The surface covered by this 63-residue minibinder lay on an enamine/imine deaminase from Burkholderiales. It consisted mostly of loops, with a little strand and helix, and mixed aromatic and aliphatic side chains with charged ones. Every structure and outcome described here was computed, and none was measured.

Target sequence: MNSTATFYPAPGGMPFSSAVRAGGFLMLSGQIPFGEDKRPLTGPIEEQTHAVLKAIAARLEAVGSSLDDVVKANIWLSDLAHFDAFNKVYASYFKEGSYPVRSLVQAQLVFGVGVEIEVQALDKAV

Starting binder: NKSIIKTPEDAEKLYEEYKGLSDEELVKKFQEFIDEGLMTANEMYYFSEFMQMMKEEEAEANQ

Structure prediction before any mutation:
């Protein structure tokens, strides 16, 4: 049986997908925080982390999965001093005993935001 | 860093300037920015997401 992949294009015609469905997984492109006013969100890292994880949850739910299905998270923080505040909010979105595998590094992020998160999740729609 | 969109305010200004262009015109313009080192591919990706959300918000406000 041949595996197939479904590619969901990114806006703007860029050579990126917003998501790829393949091999029993959903791989999502990274997410940065946007406020309720749709602008990139800066300020307290707790608010930014909430915004990112809610956006990821909404994207997963749109395709039949949820944060419960996330098995891997890659995290970029603009400043490692944010780690404890970020981590407290992050942990509240996952269940103890099934935290995703994780890598976290410091990097300068677009638009001056403080956090970016990329996830890979089990594809429950198959 | 020669980026023209280093802050949320920059992204907002760029949106107002270019929101009237077609998708094809936007891709051309942003590719010119990328070629000149004024925008990265990652910035273009997130800016395109921002533009889409702003266009949706404005369409809802007009209903």

Each mutant was made from the incumbent, the best design up to that point, and compared with it. The starting binder could not be placed on the target with confidence, so its contacts were unknown.

The first mutant carried p.Glu49Thr, which removed a negative charge from the binder's third helix. For this mutation, predicted binding held about level. The binder still lacked a reliable placement, leaving no contacts to interpret, and the starting design remained the incumbent.

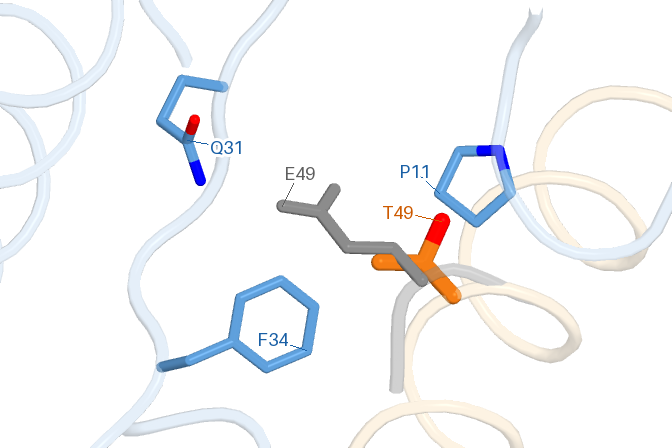
The binder's p.Glu49Thr site, with the old side chain in gray, the new one in orange, and target residues Pro11, Gln31 and Phe34 in blue. Dashes in these pictures mark polar contacts in a single prediction; the text goes by what most predictions agree on, which may be fewer bonds.

Next, p.Lys6Ile in the binder's opening loop was paired with p.Met54Tyr in its third helix. Neither original residue had known contacts. Set against the incumbent, the mutant's predicted affinity came out behind. Its position on the target was also uncertain, and the loss could not be assigned to either mutation.

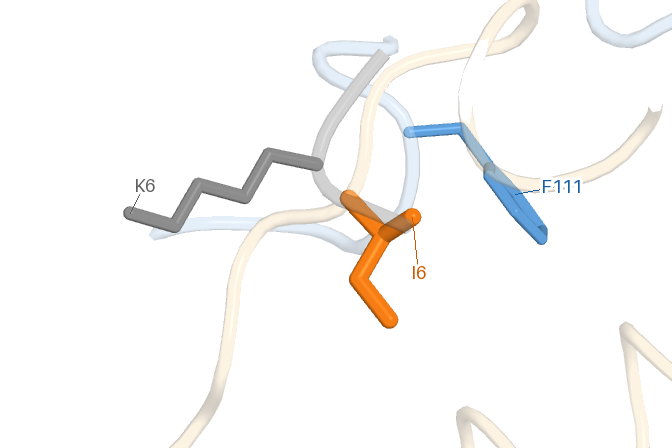
The p.Lys6Ile mutation, shown with the target's Phe111.

Another mutant introduced arginines through p.Glu12Arg in the first helix and p.Tyr46Arg in the third, again at sites with no established partners. In the model, the pair appeared to leave the binder worse at binding the target. No dependable complex emerged to show whether the added positive charge or a lost side chain was responsible.

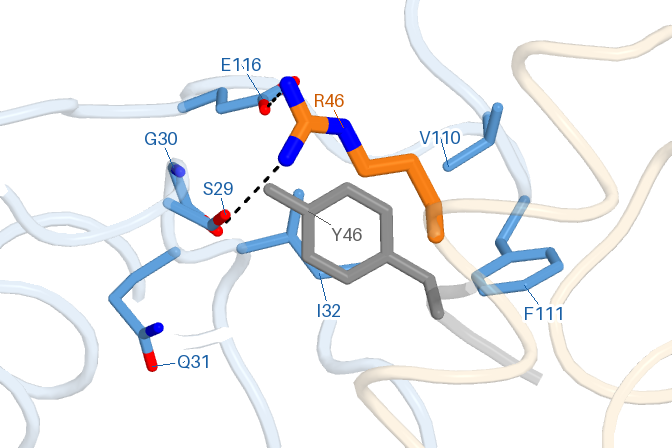
The p.Tyr46Arg mutation among target residues including Gly30, Gln31, Ile32, Phe111 and Glu116.

The mutation p.Phe47Met exchanged a third-helix aromatic ring, whose contacts were unknown, for a flexible hydrophobic chain. Here predicted binding improved, and the mutant became the incumbent. The binder now took a well-defined position, with its Met47 against the target's Phe111. Methionine could probably bend around that ring in a way that a rigid phenylalanine could not.

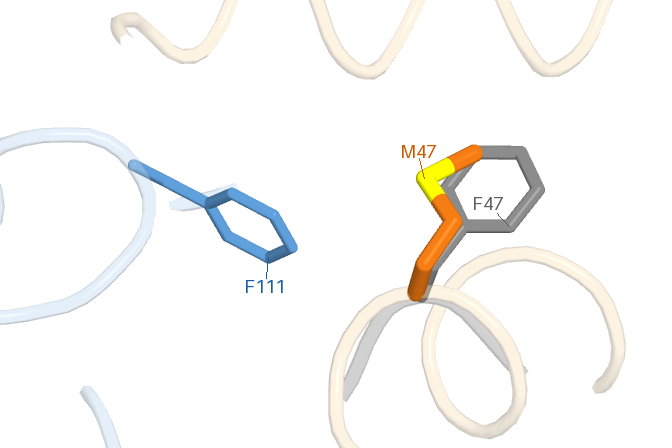
The p.Phe47Met mutation beside the target's Phe111.

Farther along that helix, p.Met53Gln replaced a methionine that rested on the target's Phe34 and Lys38. The mutant's computed affinity came out about even with the incumbent's. Gln53 lost Phe34 but stayed against Lys38 and hydrogen-bonded to its backbone, while the binder's Met54 reached the target's Arg39. These gains may have offset the lost hydrophobic contact. Met53 was retained.

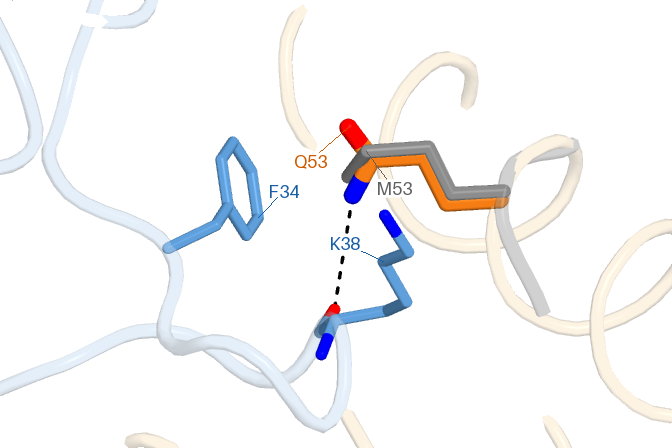
The p.Met53Gln mutation with target residues Phe34 and Lys38.

With p.Met47Tyr, a phenol ring replaced the methionine lying against the target's Phe111. The model suggested that this left the binder worse at binding, and the complex could no longer be predicted reliably. Both aromatic residues tried here had thus fared worse than methionine, consistent with a space better suited to a slender, flexible side chain.

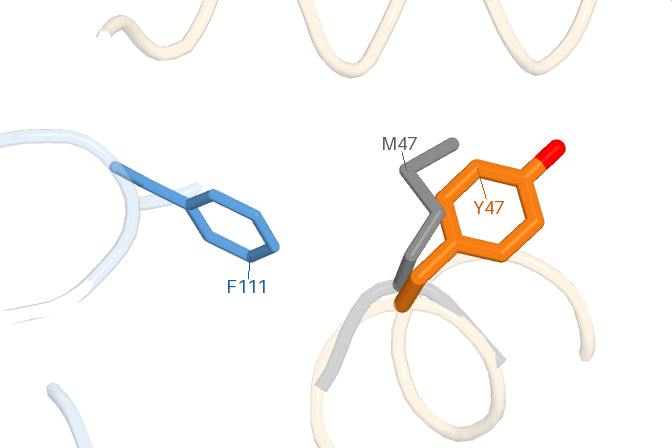
The p.Met47Tyr mutation next to the target's Phe111.

The mutation p.Glu57Asp shortened a third-helix acidic residue that touched the target's Lys38. Its predicted consequence was that binding held. Asp57 kept both the charge and that contact, which probably explained the tolerance, although the binder's Glu49 no longer touched the target's Pro11. The incumbent stayed.

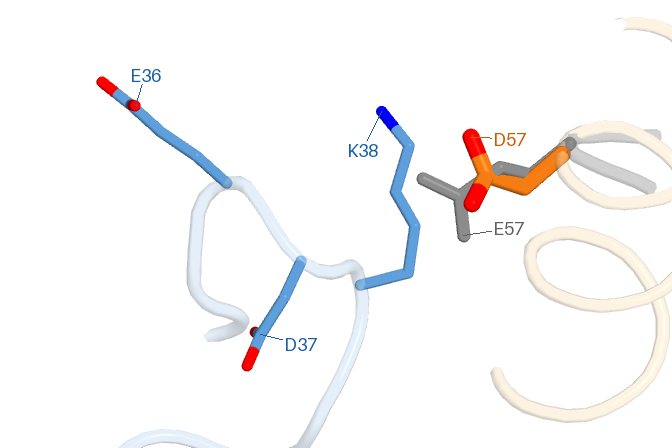
The p.Glu57Asp mutation with the target's Glu36, Asp37 and Lys38.

The next mutant carried p.Tyr46His. The binder's Tyr46 had nestled among the target's Gly30, Gln31, Ile32, Val110, Phe111 and Glu116, hydrogen-bonding to Glu116 and to the backbone of Gly30 and Gln31. In predicted affinity the mutant came out ahead, and it became the incumbent, carrying Met47 with it.

His46 gave up Gly30 and Gln31 but still lay against Ile32, Val110 and Phe111 and hydrogen-bonded to Glu116. Elsewhere, binder Leu26 met target Met14, binder Met44 met target Pro15, and binder Asn42 formed a hydrogen bond to Glu116. The smaller ring may have let neighboring parts of the binder settle closer while still supplying a donor to the carboxylate.

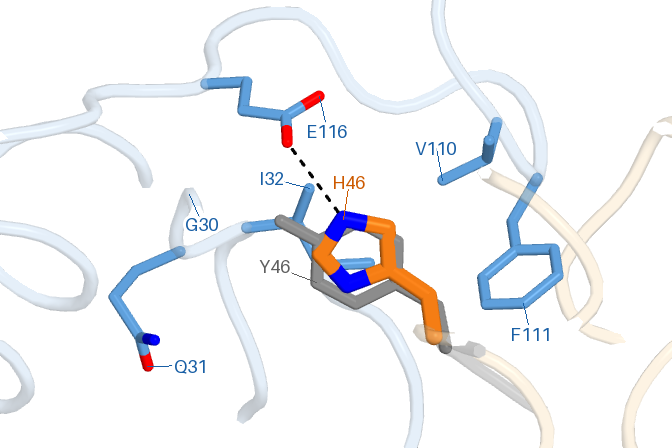
The p.Tyr46His mutation among the target's Gly30, Gln31, Ile32, Val110, Phe111 and Glu116.

One mutant combined p.Ile5Lys, at a loop residue touching the target's Phe111, with p.Leu26Tyr, at a second-helix residue touching the target's Met14. As modelled, the pair left the binder far worse at binding. It no longer had a reliable placement. Either a charge at a hydrophobic contact or a bulky ring beside Met14 could have disrupted the fit, but their effects were not separated.

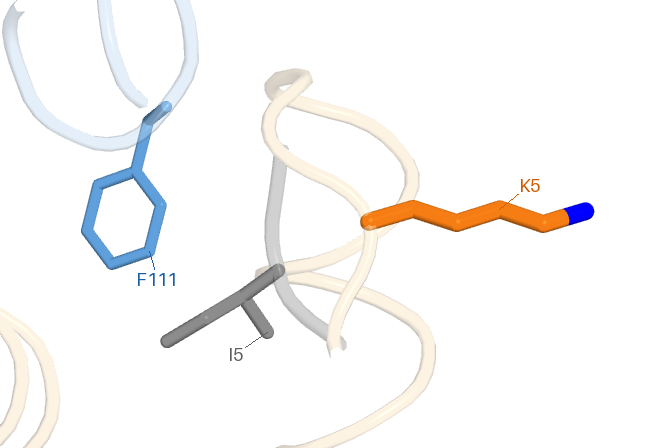
The p.Ile5Lys mutation, shown with the target's Phe111.

The mutations p.His46Leu and p.Ser48Leu came together in the third helix. His46 had hydrogen-bonded to the target's Glu116 amid Ile32, Val110 and Phe111, and Ser48 had touched the target's Met14. For this pair, predicted binding worsened greatly. The complex again became uncertain. Leucine's side chain could offer Glu116 no hydrogen bond, and extra bulk at position 48 might have crowded Met14, so either mutation could have contributed.

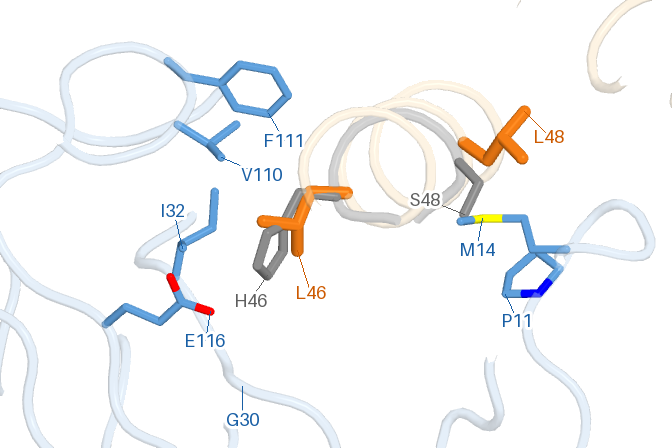
The p.His46Leu and p.Ser48Leu mutations with target residues including Met14, Ile32, Val110, Phe111 and Glu116.

Next came p.Lys6Arg with p.Glu43Gln. The binder's Lys6 had made a backbone-to-backbone hydrogen bond with the target's Gly112, and its third-helix Glu43 had leaned on the target's Val110. Against the incumbent, computed affinity fell behind. Both contacts survived, although the binder's Asn42 lost touch with Val110. So small a difference did not clearly explain the result or implicate one mutation.

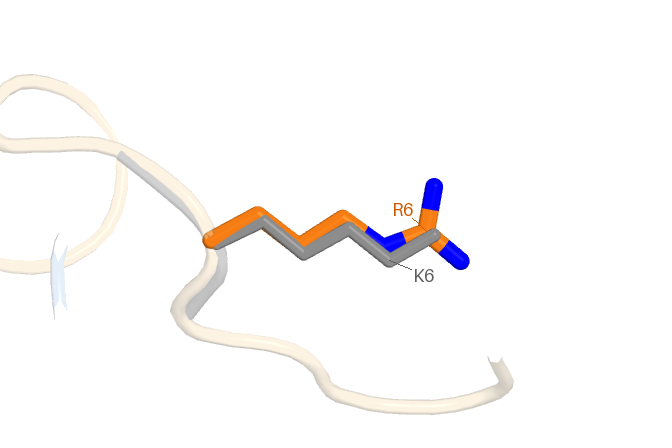
The p.Lys6Arg mutation, with no target residue near enough to be drawn.

The mutation p.Ala41Phe enlarged a third-helix residue that sat against the target's Phe16. In the model, it appeared to leave the binder no better or worse at binding. Phe41 touched the same residue and found no further partner, suggesting that the site had room for a ring but little use for it. The mutation was not carried forward.

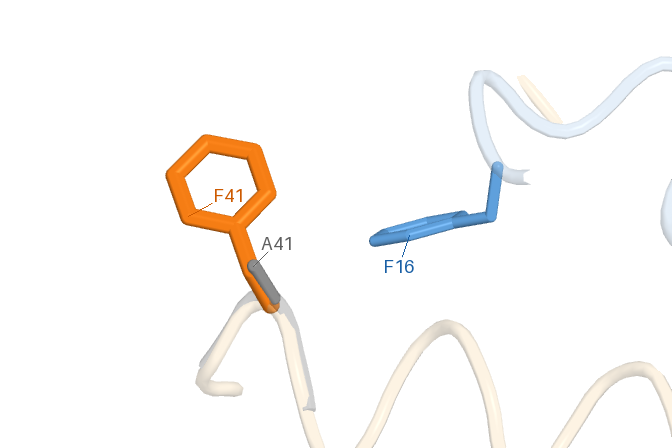
The p.Ala41Phe mutation beside the target's Phe16.

In the first helix, p.Ala11Met lengthened a residue that touched the target's Phe111. The predicted consequence was much weaker binding. Met11 kept Phe111 and reached the target's Pro40, and the binder's Glu43 also met Phe111. However, the binder's Met47 lost Phe111, and its Phe50 lost the target's Phe34 and Pro40. The longer side chain seemed to have made its new contact by displacing more valuable ones.

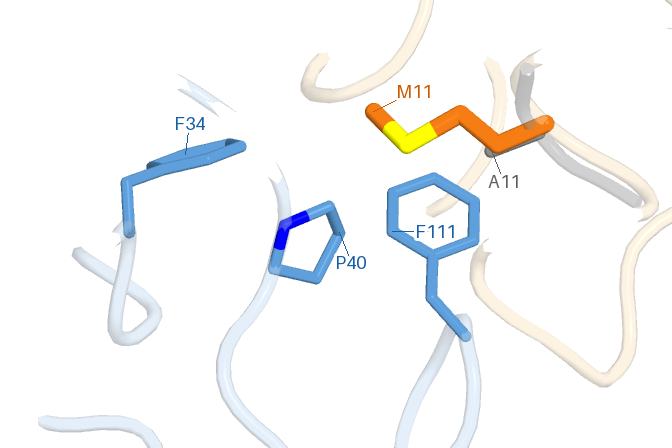
The p.Ala11Met mutation with the target's Phe34, Pro40 and Phe111.

The mutation p.Ile5Tyr put an aromatic ring in place of the loop isoleucine resting on the target's Phe111. This mutant's predicted affinity trailed the incumbent's. Yet Tyr5 still touched Phe111 and added a hydrogen bond between their backbones. The binder's Met54 also met the target's Lys38 and Arg39, and its Glu57 formed a salt bridge with Arg39, while its Asn42 lost the target's Val110. These contacts did not account for the decline, though the ring may have fitted awkwardly.

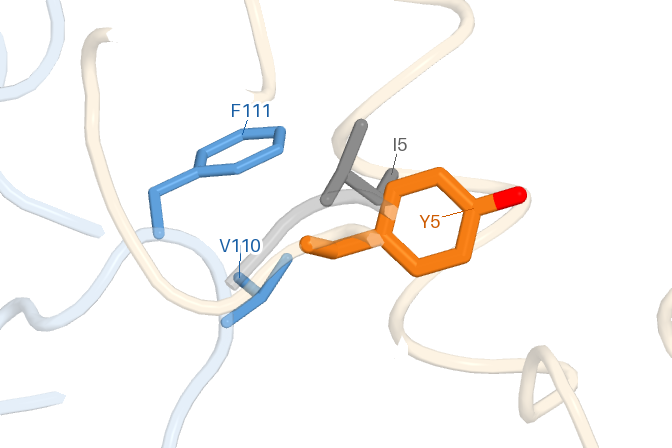
The p.Ile5Tyr mutation with target residues Val110 and Phe111.

With p.Glu12Gln, the first helix lost the charge of a glutamate that lay against the target's Arg39 and formed a salt bridge with it. The model left the binder about as good at binding as before. Gln12 hydrogen-bonded to Arg39, the binder's Phe50 and Met54 came into contact with that arginine, and its Glu57 supplied a salt bridge. The new partners plausibly compensated for the old one, and the incumbent was kept.

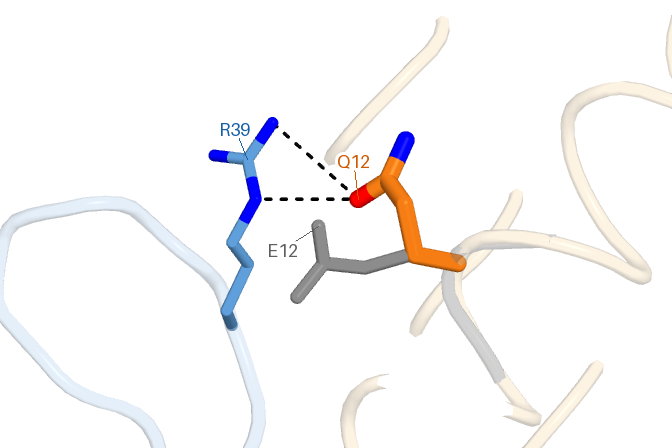
The p.Glu12Gln mutation beside the target's Arg39.

At the binder's amino terminus, p.Asn1Ser changed a residue that only grazed the target's Gln108. For this mutation, predicted binding was essentially unchanged. Ser1 had no lasting contact with the target, suggesting that this end of the chain contributed little. Asn1 stayed.

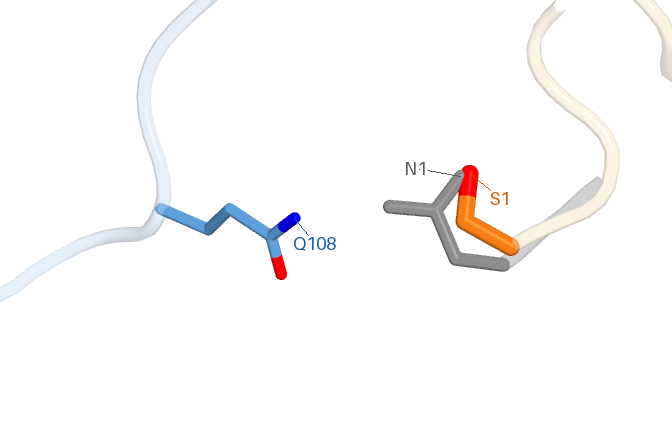
The p.Asn1Ser mutation, shown with the target's Gln108.

Another mutant joined p.Ile5Leu to p.Ala41Lys, at residues that had touched the target's Phe111 and Phe16, respectively. Set against the incumbent, its predicted affinity came out far ahead, and both mutations were kept. Leu5 lay against the target's Val110 as well as Phe111 and made a backbone-to-backbone hydrogen bond with the latter, while Lys41 remained against Phe16. The target's Arg39 gained contact with the binder's Phe50 and Met54 and a salt bridge with its Glu57, and the binder's Asn42 lost Val110.

Leucine, which branches farther from the backbone than isoleucine, may have fitted the target loop better, and lysine's hydrocarbon stem may have suited Phe16. Neither mutation was tested alone. The backbone bond had also appeared with p.Ile5Tyr, and the Arg39 contacts with p.Glu12Gln, without benefit, so neither feature explained the gain by itself.

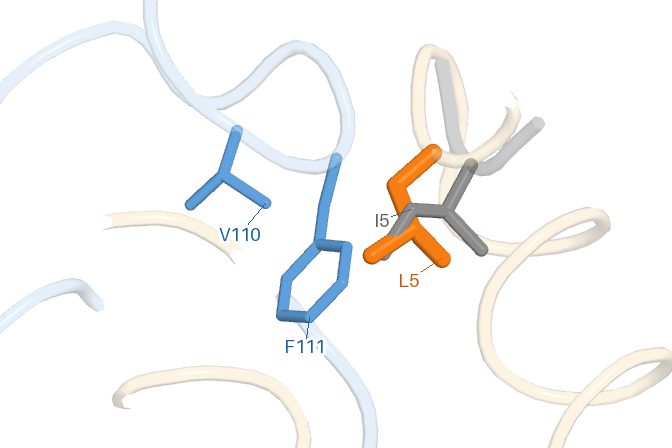
The p.Ile5Leu mutation with target residues Val110 and Phe111.

That mutant was the best of the series. It carried p.Ile5Leu, p.Ala41Lys, p.Tyr46His and p.Phe47Met, had a confidently modelled interface, and was predicted to bind far better than the starting design.

Final binder: NKSILKTPEDAEKLYEEYKGLSDEELVKKFQEFIDEGLMTKNEMYHMSEFMQMMKEEEAEANQ

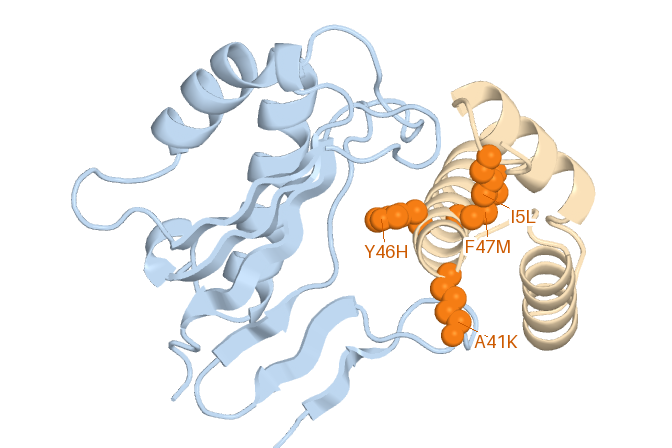
The whole final complex, with the target in pale blue, the binder in pale orange, and the side chains that differ from the start as orange spheres.

Overall, the predictions favored a binder that enclosed the target's Val110 and Phe111 with side chains of well-matched size. The clearest preferences, each isolated by a single mutation, were flexible methionine over an aromatic ring at binder position 47, histidine over tyrosine as the partner of target Glu116 at position 46, and small alanine over methionine at position 11. Leucine at 5 and lysine at 41 were favored as a pair.

Around that center, the best model covered the target's Met14, Pro15 and Phe16 with the binder's hydrophobic Leu26, Val27, Phe30, Met44 and Tyr45. The binder's Phe50 and Met53 lay on the target's Phe34, its Glu12 and Glu57 paired with the target's Arg39, and its Glu49 paired with the target's Arg59. None of these was shown to be indispensable, and binder positions 1, 12, 41, 53 and 57 each tolerated a substitution.

The predictions argued against extra bulk at binder position 11, aromatic rings at 47 and tyrosine at 5. Less certainly, because the mutations came in pairs, they also discouraged lysine at 5, arginine or leucine at 46, and larger side chains at 26 and 48, which faced the target's Met14.